Researcher: The target is cytochrome c-550 PedF: MAHAHGDVTPQPVDVSTLKPLGEKLLGVNPYRGDKEAVKEAIKVGEVGYAKNCARCHGLHAVSGGVSPELRTLDSDKETDQYFLDITLHGRTRNGKVYMPGFQGVMGQEAIWAIRSYIEAQPKN

The starting minibinder is: SEEDDLEAVRFYGPFADFFVKQYGEYYGVSSDEFKAFAEAKKKELLAKVYGSDNPAQPFMQFSNEILDFLKSQ

Computed backbone of the complex, before any changes:
């Protein structure tokens, strides 16, 4: 996917090896509860994380205390909903975009794959 | 506002420092040439962050330039 040069460009994630989840957004990470699917989701998520998240959130989700430490996020439903929402829409503060939204570049398959990768990282 | 711009600069300064440190270590690059290049690019980044409504965009540009340098080593 190509965008105008000089802009922040979210990178697409190849989710072709994951079962499609449809357009209705799920309220929880569906891969977490599926032993086989989660293995593939972690693989897909690792690539997606490296392309789109690591620059700000740290390699292997290790932030060094400068950005939010994603690997400390809880694996519960409320946190899943927060993760999905902020990844799709980004973060704006005082009218300034601090985190780009990935809506239109990543579908929920990619987002839940990235979530699965993060959940698999050591928490210490 | 000027205060919002200063807040963004205060956020992105350390953010850039951590990025440079982390990816320099990942690529095994710690030369004085890299450090000088990264510092010059950080100054350019912060100048673009000041007054920007989308400071994430100049950070992504900054990160691309650092990665291009690191990959060329």
């Amino acid at each position: 996917m190509a965008h105008a040069h000089g802009d922040v460009t979210p990178q697409p994630v190849d989710v072709s090896t994951l079962k499609p989840l449809g357009e209705k957004l799920l309220g929880v990470n569906p891969y977490r509860g599926d032993k086989e699917a989660v293995k593939e989701a972690i693989k897909v998520g690792e690539v997606g994380y490296a392309k789109n998240c690591a620059r700000c959130h740290g390699l292997h989700a290790v932030s060094g205390g400068v950005s939010p430490e994603l690997r400390t996020l809880d694996s519960d439903k409320e946190t899943d909903q927060y993760f999905l929402d902020i990844t799709l829409h980004g973060r704006t503060r005082n009218g300034k975009v601090y985190m780009p939204g990935f809506q239109g570049v990543m579908g929920q398959e990619a987002i839940w794959a990235i979530r699965s990768y993060i959940e698999a990282q050591p928490k210490n | 506002s000027e205060e919002d711009d200063l807040e963004a600069v205060r956020f992105y300064g350390p953010f850039a420092d951590f990025f440079v440190k982390q990816y320099g270590e990942y690529y095994g690059v710690s030369s004085d040439e890299f450090k000088a290049f990264a510092e010059a690019k950080k100054k350019e980044l912060l100048a673009k962050v000041y007054g920007s409504d989308n400071p994430a965009q100049p950070f992504m540009q900054f990160s691309n330039e650092i990665l291009d340098f690191l990959k060329s080593q």

Modeller: All structures and binding outcomes here are computed predictions, not measurements.

Researcher: What does the binder swap Leu67Phe do?

Modeller: The score is about level, so the starting design stays. In helix 3, leucine only grazes target Arg55, whereas phenylalanine rests against target His5, a new contact with no evident benefit.

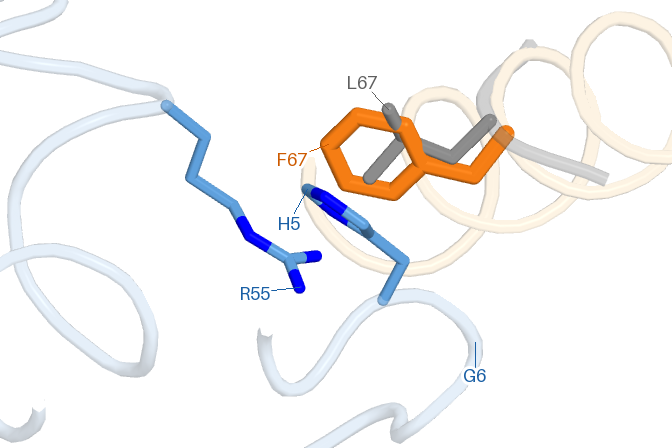
Leu67Phe, with the old side chain gray, the new one orange, and target His5, Gly6 and Arg55 blue. Dashes in these pictures mark polar contacts in a single prediction; the text counts only contacts that most of the models share.

Researcher: And Gln22Ile with Tyr23Gln, in helix 1?

Modeller: The modelled interaction gets weaker, and both are dropped. The original residues both lie against target Leu59, and Gln22 also hydrogen-bonds to its backbone. Isoleucine's side chain cannot make that bond, but the variant has no reliable pose, and neither swap can be blamed alone.

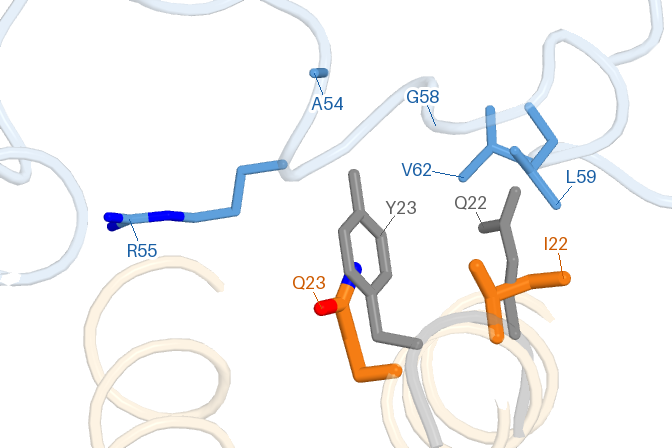
Gln22Ile and Tyr23Gln, with target Ala54, Arg55, Gly58, Leu59 and Val62.

Researcher: What about Tyr12Phe in the same helix?

Modeller: It is superior by the score and becomes the best design so far. Removing the hydroxyl costs a hydrogen bond to target Tyr98's backbone, but the ring still presses against that residue. Binder Phe18 gains contact with target Gly58, and binder Ala56 with target Val97. Perhaps the nonpolar ring lets the interface settle more comfortably.

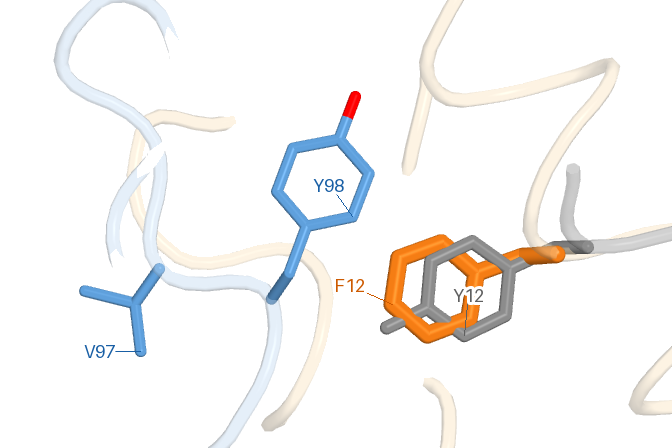
Tyr12Phe beside target Val97 and Tyr98.

Researcher: Building on that, how does Pro55Leu fare?

Modeller: The score hardly moves, so proline stays. At the start of helix 3, it contacts target Lys96 and Val97. Leucine touches target Lys96 and Tyr98 and bonds backbone to backbone with Val97, but binder Asn54 and Ala56 lose their packing against Val97. Gains and losses may cancel.

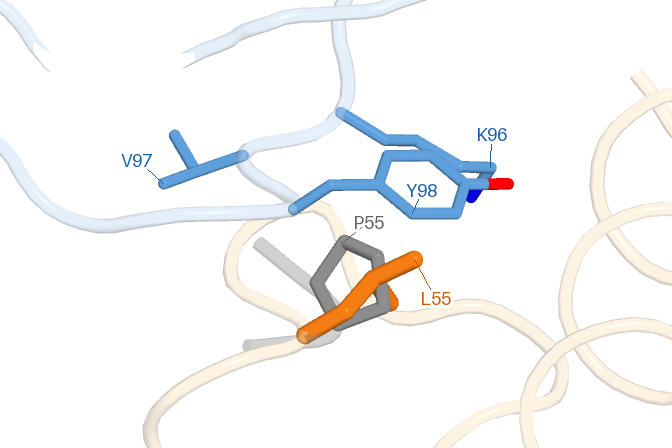
Pro55Leu with target Lys96, Val97 and Tyr98.

Researcher: What happens in the round pairing Phe12Ser with Gln61Lys?

Modeller: The pair is inferior by the score and is discarded. Beforehand, Phe12 meets target Tyr98, and Gln61 in helix 3 meets target Val8. Losing the ring or adding charge beside valine could hurt, but the new contacts are too uncertain to tell.

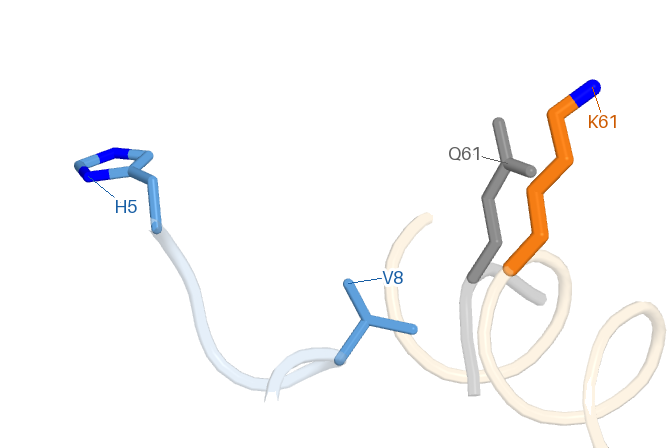
Gln61Lys with target His5 and Val8.

Researcher: And Phe59Gln, in helix 3?

Modeller: The modelled interface deteriorates sharply, so phenylalanine remains. Its ring lies against target Arg55 and Cys56. The variant cannot be placed with confidence, though a polar amide is plausibly a poor substitute for that nonpolar surface.

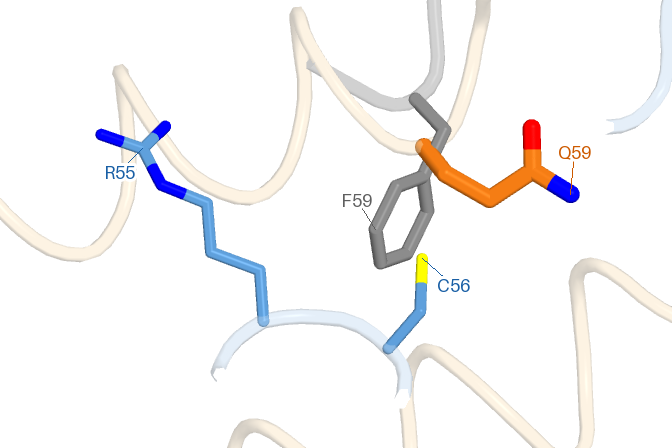
Phe59Gln laid onto the earlier design's pose, with target Arg55 and Cys56.

Researcher: What does Phe15Leu do in helix 1?

Modeller: The modelled interaction gets much stronger, making this the best design so far. Leucine keeps the contacts with target Cys56 and Val66 and gives up Ser67. Binder Phe11 now reaches Val66, while binder Phe18 leaves it. The smaller, branched side chain may fit better, although these shifts hardly explain so large a gain.

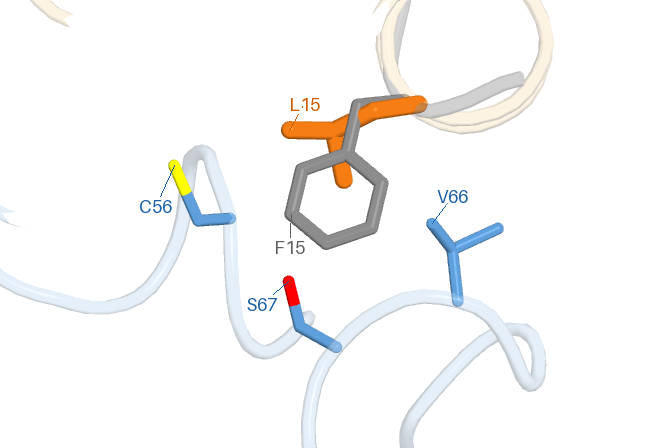
Phe15Leu with target Cys56, Val66 and Ser67.

Researcher: With Phe12 and Leu15 in place, what about Pro55Glu?

Modeller: It is far inferior by the score and is not kept. Glutamate forms a salt bridge with target Lys96 and hydrogen bonds to target Val97's backbone. However, proline's packing against Val97 disappears, as do binder Ala56's contact with target Tyr98 and binder Glu7's bond to target Asn94. Since leucine is tolerated here, nonpolar packing seems to matter more than added polar bonds.

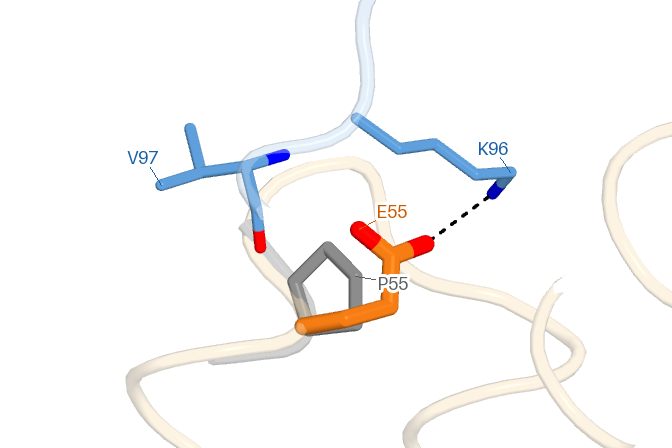
Pro55Glu beside target Lys96 and Val97.

Researcher: And Ala47Glu, in helix 2?

Modeller: The score is essentially unchanged, and alanine stays. Neither residue has a lasting contact with the target. A new backbone hydrogen bond from binder Met60 to target Arg55 brings no apparent advantage.

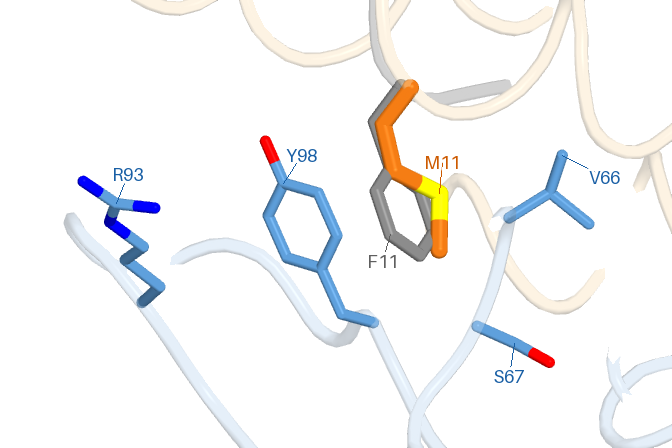
Phe11Met with target Val66, Ser67, Arg93 and Tyr98.

Researcher: How do Phe11Met and Asp53Gln fare together?

Modeller: The modelled interaction gets weaker, so neither carries forward. In helix 1, Phe11 spans target Val66 and Tyr98, while methionine reaches only Tyr98. Binder Leu15 also loses Val66. Loop position 53 keeps its backbone bond with target Val97. That suggests the lost ring matters, but the swaps are not separated.

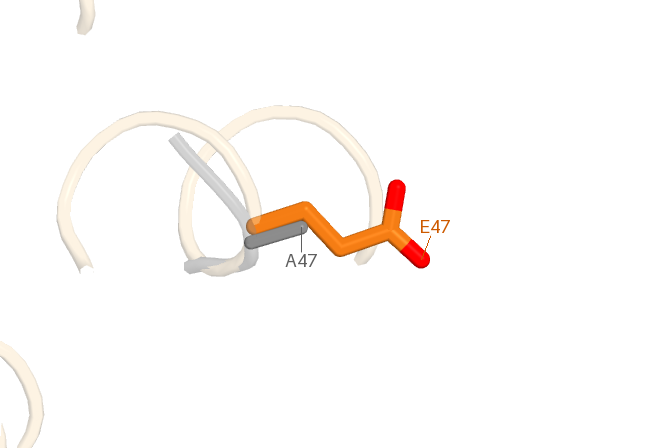
Ala47Glu, with no target residue near enough to draw.

Researcher: What about Gln22Glu with Ala56Arg?

Modeller: The modelled interface deteriorates greatly, and both are dropped. Glutamate retains glutamine's contacts with target Gly58 and Leu59. In helix 3, arginine keeps alanine's backbone bond with target Val97 but stops packing against it, and reaches target Pro100 and Val8's backbone. Either new charge might be poorly accommodated; the contacts do not settle it.

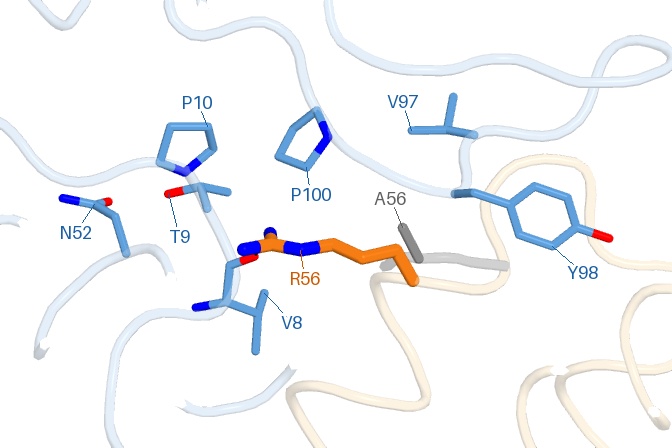
Ala56Arg with target residues including Val8, Val97, Tyr98 and Pro100.

Researcher: And the round with Pro55Ile and Met60Asp?

Modeller: It is far inferior by the score and is set aside. Isoleucine makes the same contacts as the tolerated leucine, though binder Ala56 loses target Tyr98. In helix 3, aspartate trades methionine's packing against target Arg55 for contact with target Val8 and hydrogen bonds to Thr9. Shielding that charge from water may be costly, but its effect is not isolated.

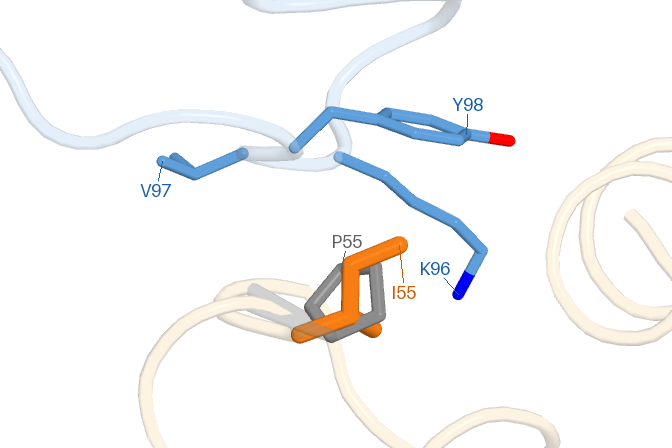
Pro55Ile with target Lys96, Val97 and Tyr98.

Researcher: What comes of Ser63Thr with Leu67Glu?

Modeller: The modelled interaction is about as strong as before, so neither is adopted. Both face target Arg55 from helix 3. Threonine keeps serine's hydrogen bond and adds packing and a backbone bond, while glutamate turns a glancing contact into a salt bridge. More contacts need not mean stronger predicted binding.

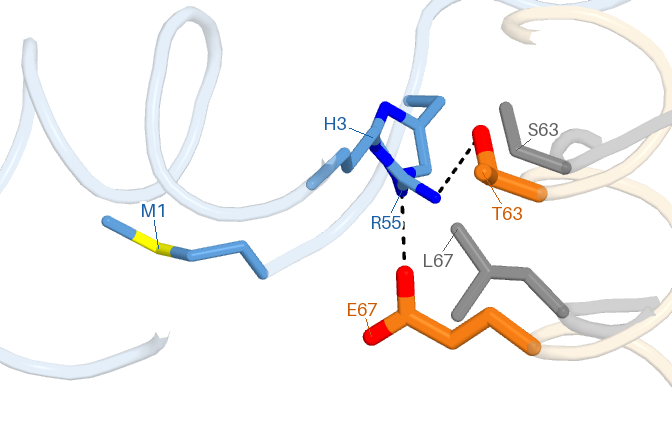
Ser63Thr and Leu67Glu, with target Met1, His3 and Arg55.

Researcher: And Phe12Lys with Ser63Glu?

Modeller: The modelled interaction gets much weaker, and the pair is discarded. Charged side chains replace both the ring against target Tyr98 and the small hydroxyl bonded to target Arg55. Either could be disruptive, but there is no dependable pose to show how.

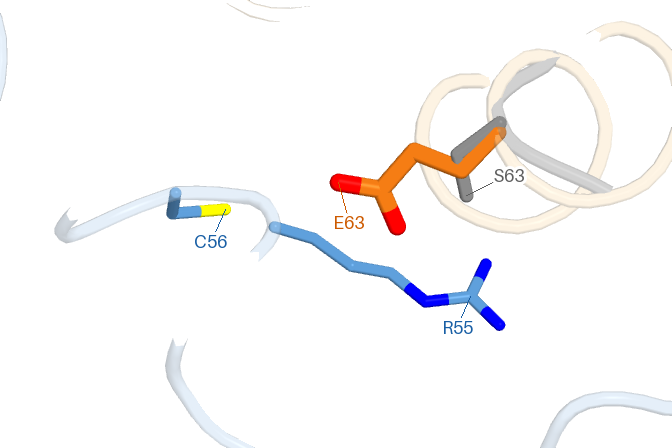
Ser63Glu laid onto the earlier design's pose, with target Arg55 and Cys56.

Researcher: How does Phe59Met do?

Modeller: It roughly ties with the best design so far, which keeps phenylalanine. Methionine lacks the ring's steady contacts with target Arg55 and Cys56, while binder Gln22 gains a bond to target Ala54's backbone. Given glutamine's result, nonpolar character may count for more here than those particular contacts.

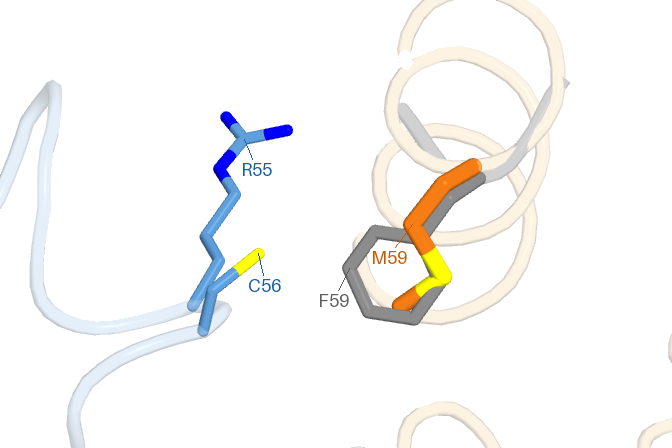
Phe59Met with target Arg55 and Cys56.

Researcher: What about Glu7Trp, in helix 1?

Modeller: The modelled interface deteriorates, so glutamate stays. It makes a salt bridge with target Arg93 and a hydrogen bond with target Asn94. Tryptophan instead leans on target Arg93 and Tyr98, which apparently does not repay the lost polar pairing.

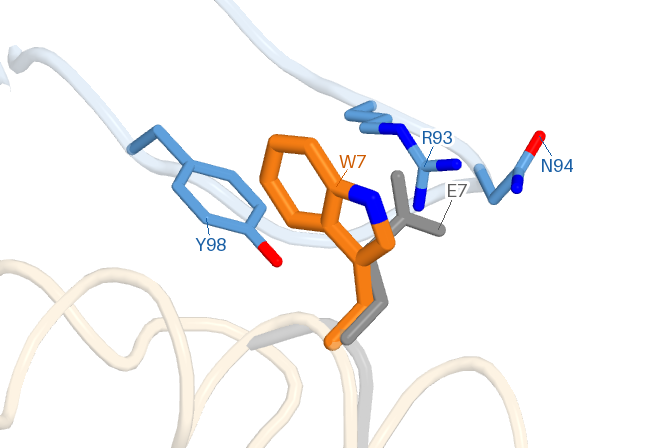
Glu7Trp with target Arg93, Asn94 and Tyr98.

Researcher: And Ser1Asp with Pro58Ala?

Modeller: The modelled interface improves, and both are kept. Neither the binder's first residue nor position 58 in helix 3 steadily touches the target, before or after. Binder Pro14 gains contact with target Val66, and binder Phe18 loses target Gly58. Replacing proline might steady the helix, but the contacts do not explain the gain or credit either swap.

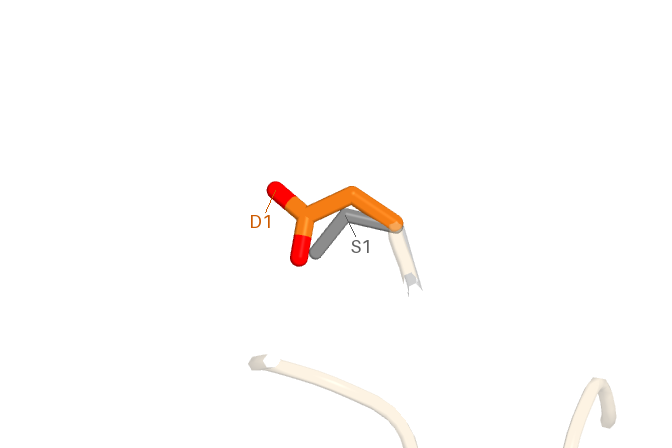
Ser1Asp, with no target residue near enough to draw.

Researcher: Which design is best overall?

Modeller: The one carrying Ser1Asp, Tyr12Phe, Phe15Leu and Pro58Ala. It is far superior to the start by the score, and its interface is predicted with confidence: DEEDDLEAVRFFGPLADFFVKQYGEYYGVSSDEFKAFAEAKKKELLAKVYGSDNPAQAFMQFSNEILDFLKSQ

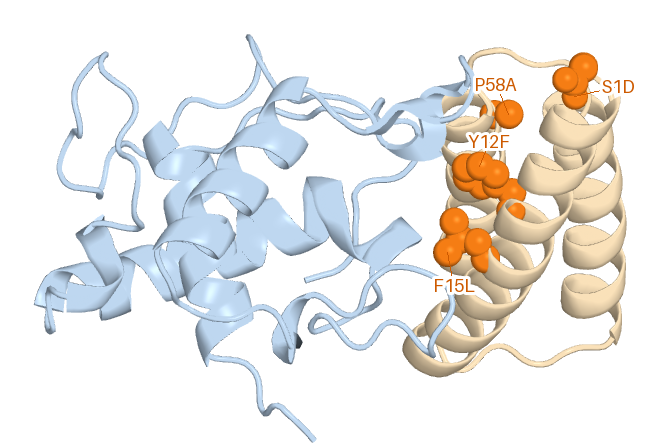
The final complex, with the target pale blue, the binder pale orange and the changed side chains as orange spheres.

Researcher: What does this target want from a binder?

Modeller: The predictions favor a well-fitted nonpolar center: binder Leu15 against target Cys56 and Val66, binder Phe12 against target Tyr98, and binder Phe11 spanning Val66 and Tyr98. Binder position 59 suits phenylalanine or methionine, and 55 suits proline or leucine, beside the backbone bonds from binder Asp53 and Ala56 to target Val97.

Around that center, they favor keeping binder Glu7 paired with target Arg93, binder Gln22 and Tyr23 against target Leu59, and a small hydroxyl side chain at binder position 63 for target Arg55.

They argue against glutamate at binder position 55, glutamine at 59 and tryptophan at 7. Charges at 12, 56, 60 and 63 also look risky, though that evidence comes only from paired swaps. An extra salt bridge or hydrogen bond is not enough reason to expect stronger binding.